Biochemist: The target is the cell shape determination protein CcmA, from Bacteria division WOR-3.

Target sequence: MNKDDKIDSVIGKSTTIHGDVKVNGSIKVDGKVEGNVTSKESALIGKESTVKGNISCRSAVVGGKVQGNINAQDVIEFQSGAEMYGDVVCKGLIVEKGVFFEGNCRMSQETKESNK

Starting nanobody, numbered sequentially: DVQLVESGGGLVQPGGSLRLSCAASGRTFSNYAMGWFRQAPGKAREFVVAILNGSLLIDAVSLEGRFTISRDNAKNTVYLQINSLRPEDTAVYYCASTEQGRLRFRRLGGDFDYWGQGTLVTVSS

A model of the two together, with the target as the first chain:
Amino acid sequence: MNKDDKIDSVIGKSTTIHGDVKVNGSIKVDGKVEGNVTSKESALIGKESTVKGNISCRSAVVGGKVQGNINAQDVIEFQSGAEMYGDVVCKGLIVEKGVFFEGNCRMSQETKESNK
Amino acid sequence: DVQLVESGGGLVQPGGSLRLSCAASGRTFSNYAMGWFRQAPGKAREFVVAILNGSLLIDAVSLEGRFTISRDNAKNTVYLQINSLRPEDTAVYYCASTEQGRLRFRRLGGDFDYWGQGTLVTVSS
């Protein structure tokens, strides 16, 4: 869980979007998106939200359902209760127990990173 | 405590295949994440593949799907199948495991609690 992300956009729980969403900063999705989500920073997918489409971001925290692929430049975290249907590319992966995952995760590396 | 013992390493020719085994003792596999790492001479240890809770498969993009993990819970054993071997696959291969309910992986390391001693794979003509 990120400590202090600046959220530029919030899609509320009662909102459904048909179409692609592009944010130059971070986005919190608490509703439903049927389309691709592109964020230059963090994509936070809330526990009751659904994204049907691909997600491109630097980092992601997934608590809800994603049907599509996720391409992250850094870390993806899947929280308990999350459902992932598709493939994931990232540099680091955090997975809690209770995550449903149908697909593969592939880890990439572009820069050397010290573990702490 | 968990103890991990790798076996199956050896000398193989380029283009060949090899299956490594990792026998675990001390705990059951049903709740563990298991993975394979490797370390080539003069290089940092790197992630190869992992399996979480029997279903989530995690691999490395640069290895292009040539490495497959599988497990046999009845024998408390995981396997690494290495196909289309190349000279750059020469390394000591380590089995690793964790029982933590929150797992963290990175290409050049991971939060695995237990590590085996390693088994050497040499790919040479």

Structural biologist: Every structure and effect here comes from computational prediction, not measurement.

Biochemist: What happens when the nanobody's Asn31 goes to Glu and Asp59 to Asn?

Structural biologist: Predicted binding is reduced, and the mutant cannot be placed reliably. Asn31, in CDR1, has no stable contact to lose. Asp59, in CDR2, makes backbone hydrogen bonds to the target's Cys105 and Met107 and a salt bridge to its Arg106. Losing that charge is the likelier cause, though the edits come together. The start remains the working design.

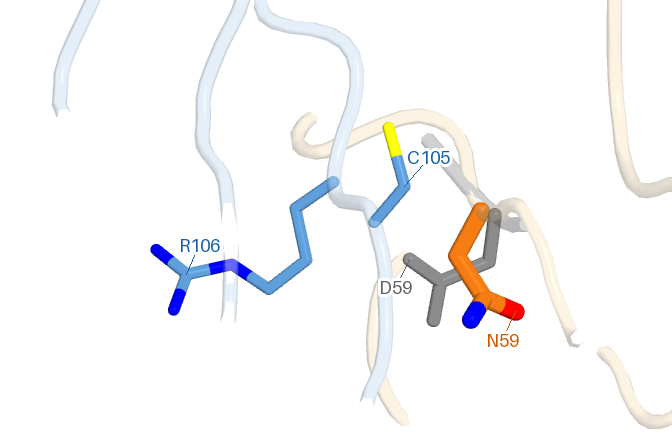
Asp59 to Asn near target Cys105 and Arg106, with the old side chain gray, the new one orange and target residues blue. The close-ups each come from a single predicted structure, whose polar contacts are dashed; some don't hold up in repeat predictions, and the text doesn't count them.

Biochemist: And Phe105 to Ile, in CDR3?

Structural biologist: The modelled interaction gets stronger. Phe lies against the target's Leu93 and Met107, while Ile keeps only the backbone hydrogen bond to Leu93. The contacts don't explain the gain, though a branched side chain may suit this strand pairing. Ile105 joins the working design.

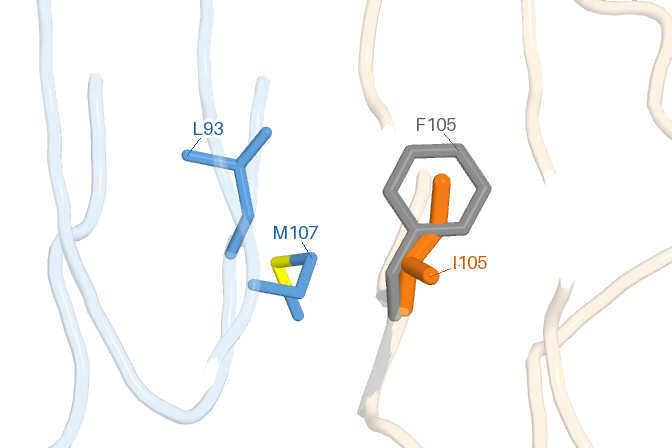
Phe105 to Ile beside target Leu93 and Met107.

Biochemist: What about Tyr32 to Phe with Leu52 to Ser?

Structural biologist: Predicted binding is reduced, so neither is kept. Tyr32, in CDR1, hydrogen-bonds to the backbone of target Val95 and Glu96 and rests on Lys97, while Leu52, in CDR2, covers Val95. Neither replacement holds a contact, and the nanobody's Arg102 loses its salt bridge to target Glu77. Ser is probably too small and polar to cover a valine.

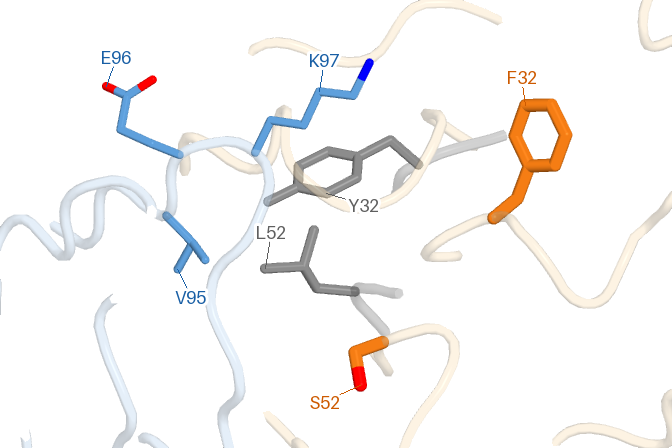
Tyr32 to Phe and Leu52 to Ser, with target Val95, Glu96 and Lys97.

Biochemist: And Tyr32 to Thr alone?

Structural biologist: Predicted binding is essentially unchanged, and Tyr stays. Thr gives up the tyrosine's contacts. The Arg102 bridge to target Glu77 goes too, as does the backbone bond from Gly101 to target Lys97. These appear dispensable here, which casts suspicion on Ser52 in the previous mutant.

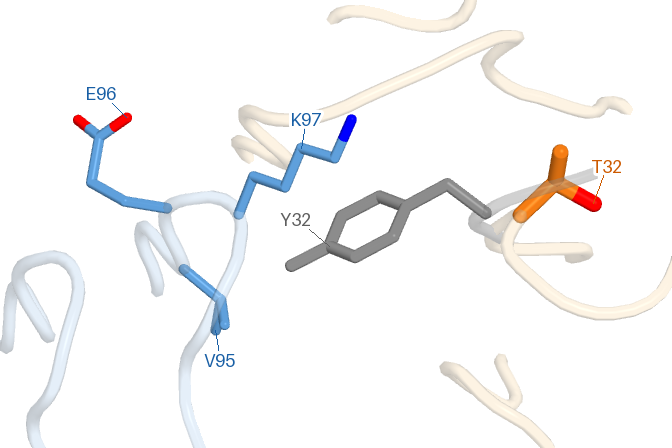
Tyr32 to Thr near target Val95, Glu96 and Lys97.

Biochemist: How about Leu56 to Ile, Leu57 to Ser, Arg102 to Tyr and Leu103 to Val?

Structural biologist: The modelled interaction gets much weaker, and all are dropped. In CDR2, Ile56 still meets target Phe101 but loses Asn104, and Ser57 loses the backbone bond to Cys105. In CDR3, Val103 keeps its backbone bond to target Val95. Arg102 pairs with target Glu77 and Glu96 and lies along Ile94, whereas Tyr merely leans on Glu96. Removing a positive charge between glutamates plausibly hurts, but the cause isn't isolated.

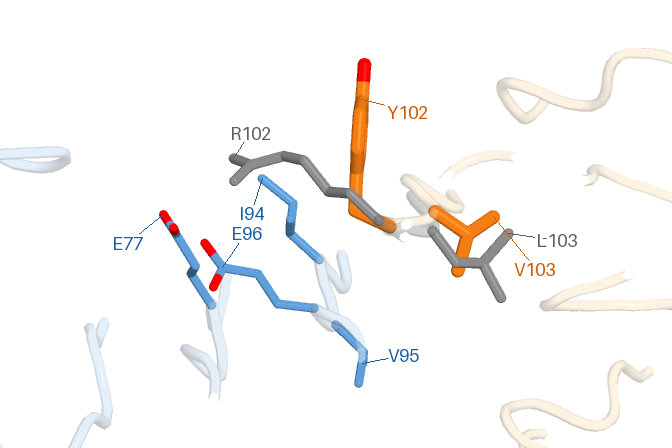
Arg102 to Tyr and Leu103 to Val, with target Glu77, Ile94, Val95 and Glu96.

Biochemist: Ile58 to Asn, with the nanobody's Arg106 to Gly?

Structural biologist: Predicted binding is sharply reduced, with no dependable binding arrangement. Ile58, in CDR2, sits on a hydrophobic patch of target Leu93, Cys105 and Met107, which polar Asn should suit poorly. Gly removes a salt bridge to target Asp74 and may loosen CDR3. Either could contribute, and neither is kept.

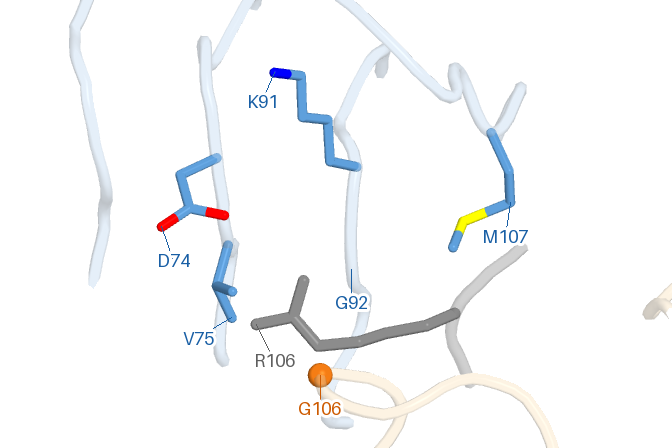
Arg106 to Gly, overlaid on the earlier design's pose, near target Asp74, Lys91 and Met107.

Biochemist: What of Leu56 to Ile, Ile58 to Tyr, Arg102 to Lys and Ile105 to Phe?

Structural biologist: Again the modelled interaction gets far weaker, and the working design stands. No trustworthy pose emerges, so the new contacts are unknown. The mutant undoes the favorable Ile105, shortens the side chain reaching the target's glutamates, and reshapes the residues facing its Phe101 and hydrophobic patch.

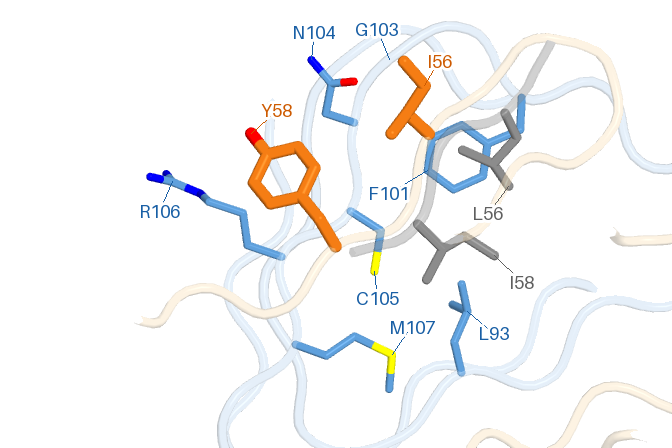
Ile58 to Tyr and Leu56 to Ile, near target Leu93, Phe101, Cys105 and Met107.

Biochemist: And Asn53 to Asp with Leu108 to Phe?

Structural biologist: Predicted binding is improved, and both enter the working design. In CDR2, Asn53 grazes target Val99, while Asp grazes Lys97 and Gly98. Position 108, in CDR3, has no lasting contact either way, and Leu57 loses its backbone bond to target Cys105. A negative charge near the lysine might help, but the contacts offer no clear explanation.

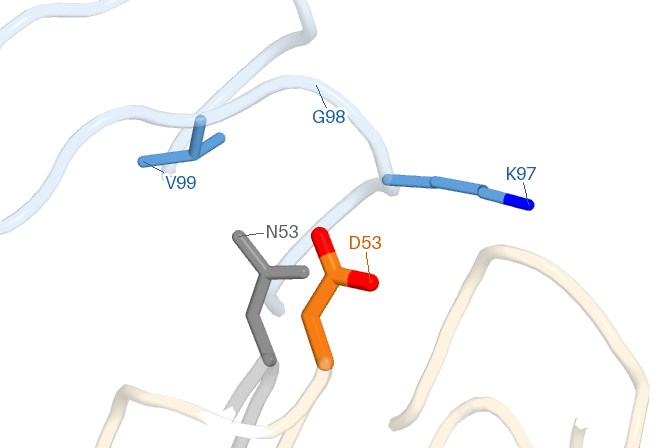
Asn53 to Asp near target Lys97, Gly98 and Val99.

Biochemist: What do Tyr32 to Phe, Leu56 to Phe, Arg106 to Gln and Arg107 to Lys do together?

Structural biologist: The modelled interaction gets stronger, and all are carried forward. Leu56 reaches target Val95 and Phe101, and Phe extends this to Phe78, Val99 and Cys105. Filling that hydrophobic surface is an attractive explanation, though not isolated. Phe32 trades hydrogen bonds for packing along target Val95, Glu96 and Lys97. Gln106 gives up the bridge to target Asp74, and Lys107 stays against Gln109 but loses a hydrogen bond to the Glu110 backbone.

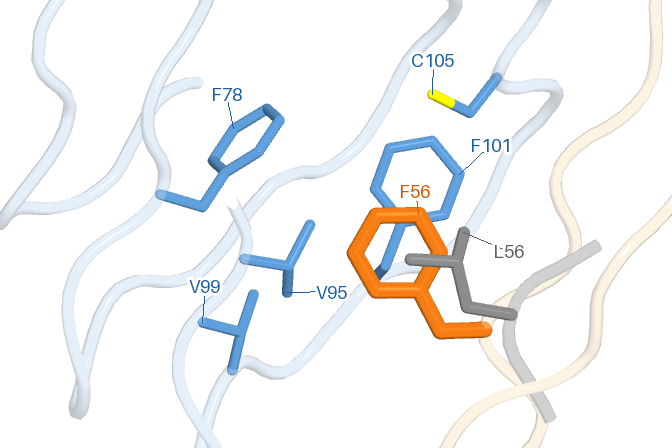
Leu56 to Phe among target Phe78, Val95, Val99, Phe101 and Cys105.

Biochemist: Then Leu52 to Arg with Ile105 to Val?

Structural biologist: Predicted binding is greatly reduced, so both are discarded. Val105 keeps what Ile has in this design, the backbone bond to target Leu93 and contact with Met107. Arg52 leaves target Val95 for a hydrogen bond to the Glu96 backbone, and the nanobody's Phe32 loses its packing. As with Ser52, I suspect the loss of hydrophobic cover on Val95.

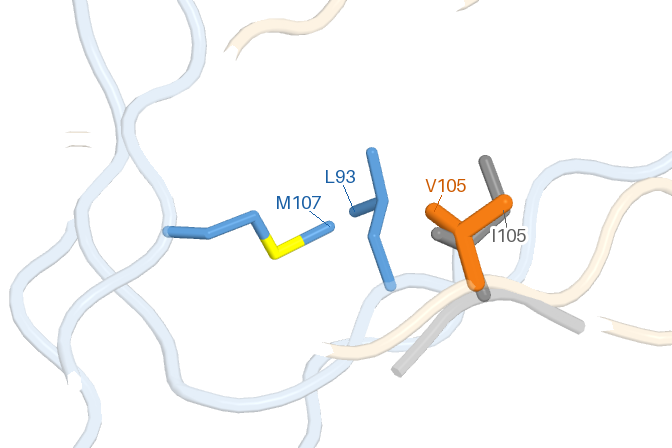
Ile105 to Val beside target Leu93 and Met107.

Biochemist: Suppose Phe32 goes to Tyr, Asp53 to Asn, Arg102 to Lys and Ile105 to Phe?

Structural biologist: The modelled interaction gets much weaker, and none is adopted. Tyr32 makes no stable contact, Asn53 shifts from target Lys97 toward Val99, and Phe56 slips off Val99. Lys102 bridges to target Glu77 but no longer to Glu96. Phe105 adds packing on target Leu93, yet it already trails Ile in a direct comparison. Several losses may add up.

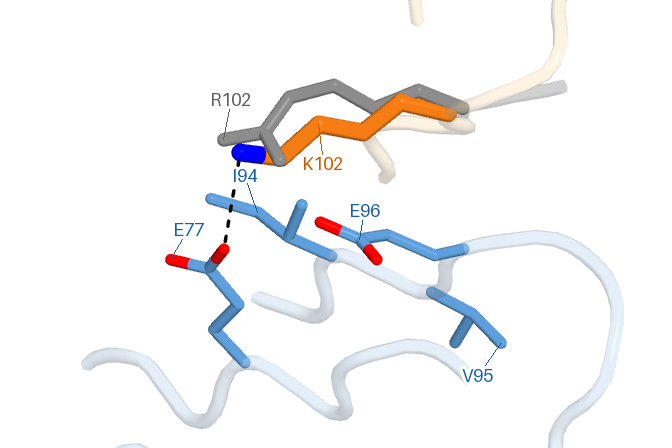
Arg102 to Lys, with target Glu77, Ile94, Val95 and Glu96.

Biochemist: What about Leu57 to Thr and Ile105 to Asp?

Structural biologist: There is a large reduction in predicted binding, and the working design is retained. Thr57 gains hydrogen bonds to target Asn104 and the Cys105 backbone. But Asp105 loses both the backbone bond to target Leu93 and the contact with Met107. Despite some new contacts elsewhere, the nanobody's Phe32, Phe47 and Phe56 all lose packing. A charge on this hydrophobic patch is probably costly.

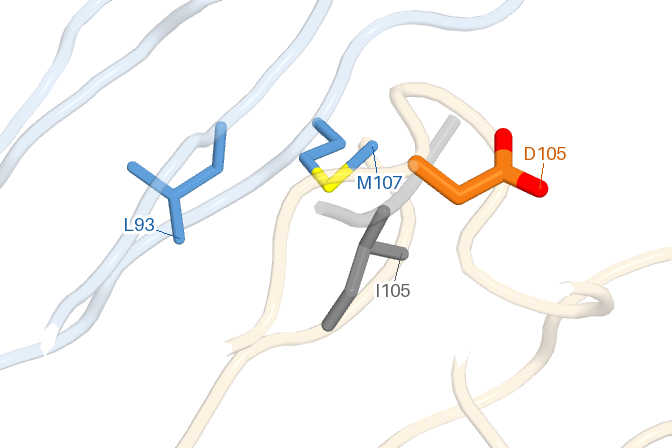
Ile105 to Asp beside target Leu93 and Met107.

Biochemist: And Arg104 to Met, in CDR3?

Structural biologist: Predicted binding is about unchanged, and Arg stays. Both lie against target Ile94, suggesting that the long nonpolar stretch of the side chain matters more than its charge.

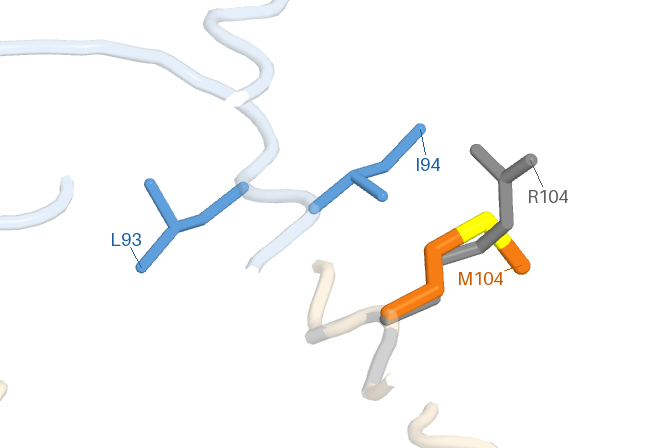
Arg104 to Met near target Leu93 and Ile94.

Biochemist: Phe32 to Tyr with Lys107 to Arg?

Structural biologist: The modelled interaction holds roughly steady, so neither is taken up. Tyr32 hydrogen-bonds to the target's Val95 backbone and rests on Lys97, and Arg107 meets Gln109 as Lys does. Since this reverses part of the earlier combined gain, Phe56 or Gln106 more likely accounts for it.

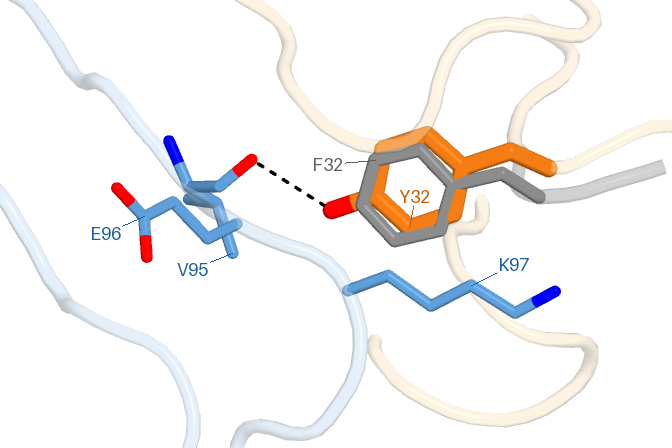
Phe32 to Tyr, with target Val95, Glu96 and Lys97.

Biochemist: How do Phe32 to Glu, Arg104 to Phe, Ile105 to Trp and Lys107 to Asn fare?

Structural biologist: Predicted binding is strongly reduced, and all are set aside. Glu32 swaps its packing for a salt bridge to target Lys97. Phe104 adds target Val75, Trp105 adds Leu93 and Val95, and Asn107 hydrogen-bonds to Gln109. Those contacts don't explain the loss. Trp may be too bulky, which would fit the preference for Ile over Phe.

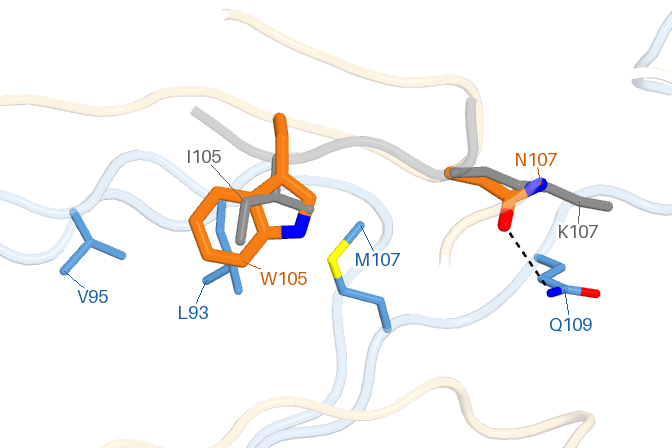
Ile105 to Trp and Lys107 to Asn, with target Leu93, Val95, Met107 and Gln109.

Biochemist: And Ile58 to Tyr with Ile105 to Phe?

Structural biologist: The modelled interaction gets far weaker, so both isoleucines stay. Tyr58 forms a backbone bond to target Cys105 but abandons the packing on Leu93, Cys105 and Met107. Phe105 sits on Leu93 and Met107. Although Ser55 and Leu57 now reach target Phe101, Phe56 loses it, along with Val95 and Val99. The rings may crowd the patch and displace CDR2.

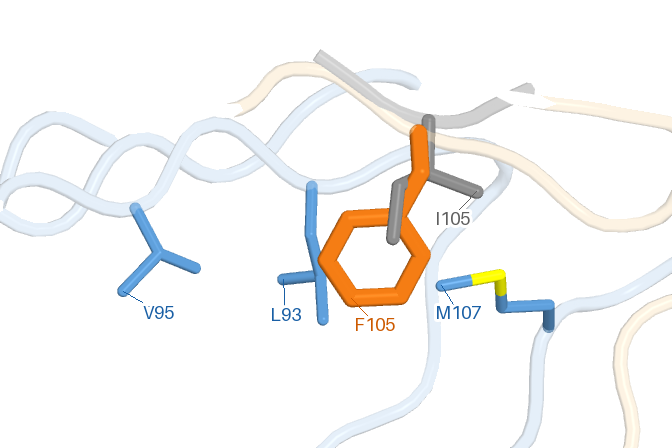
Ile105 to Phe, with target Leu93, Val95 and Met107.

Biochemist: What about Lys107 to Pro?

Structural biologist: Predicted binding is effectively unchanged, and Lys stays. Pro keeps the contact with target Gln109 and adds Met107, so a positive charge seems unnecessary here.

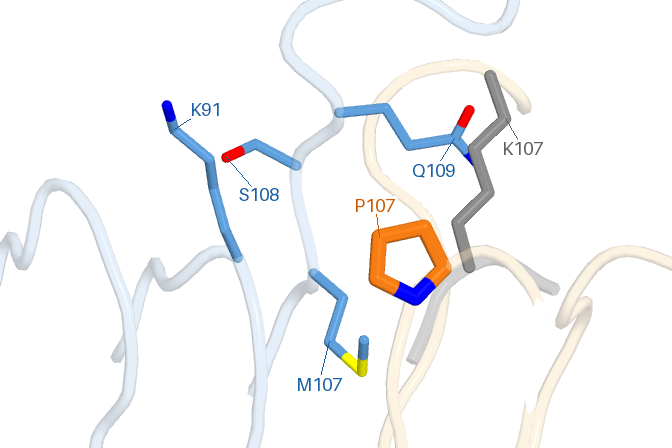
Lys107 to Pro near target Lys91, Met107, Ser108 and Gln109.

Biochemist: Which design comes out best overall?

Structural biologist: The one carrying Phe32, Asp53, Phe56, Ile105, Gln106, Lys107 and Phe108. Its predicted binding is greatly improved over the start, and its interface is confidently modelled.

Final sequence: DVQLVESGGGLVQPGGSLRLSCAASGRTFSNFAMGWFRQAPGKAREFVVAILDGSFLIDAVSLEGRFTISRDNAKNTVYLQINSLRPEDTAVYYCASTEQGRLRIQKFGGDFDYWGQGTLVTVSS

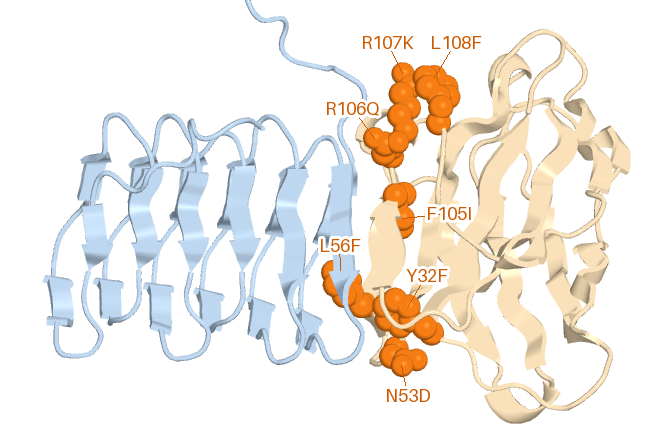
The whole final complex, with the target pale blue, the nanobody pale orange and side chains that differ from the start as orange spheres.

Biochemist: So what does this target want from a binder?

Structural biologist: The predictions favor backbone pairing around a hydrophobic core. Nanobody residues 103 and 105 pair with target Val95 and Leu93, and residues 59 and 61 with the strand bearing Cys105 and Met107. The target's Leu93, Cys105 and Met107 patch suits isoleucines at 58 and 105, with framework Phe47 and Val61 also against Met107. Leu52 covers target Val95, and Phe56 fills the surface around Phe78 and Phe101.

The favored designs also keep Asp59 opposite the target's Arg106, and Arg102 between its Glu77 and Glu96. Nanobody positions 32, 104 and 107 tolerate some variety. The predictions argue against polar or charged residues at 52, 58 and 105, and against aromatic rings at 58 and 105, though only the preference for Ile over Phe at 105 rests on a lone edit.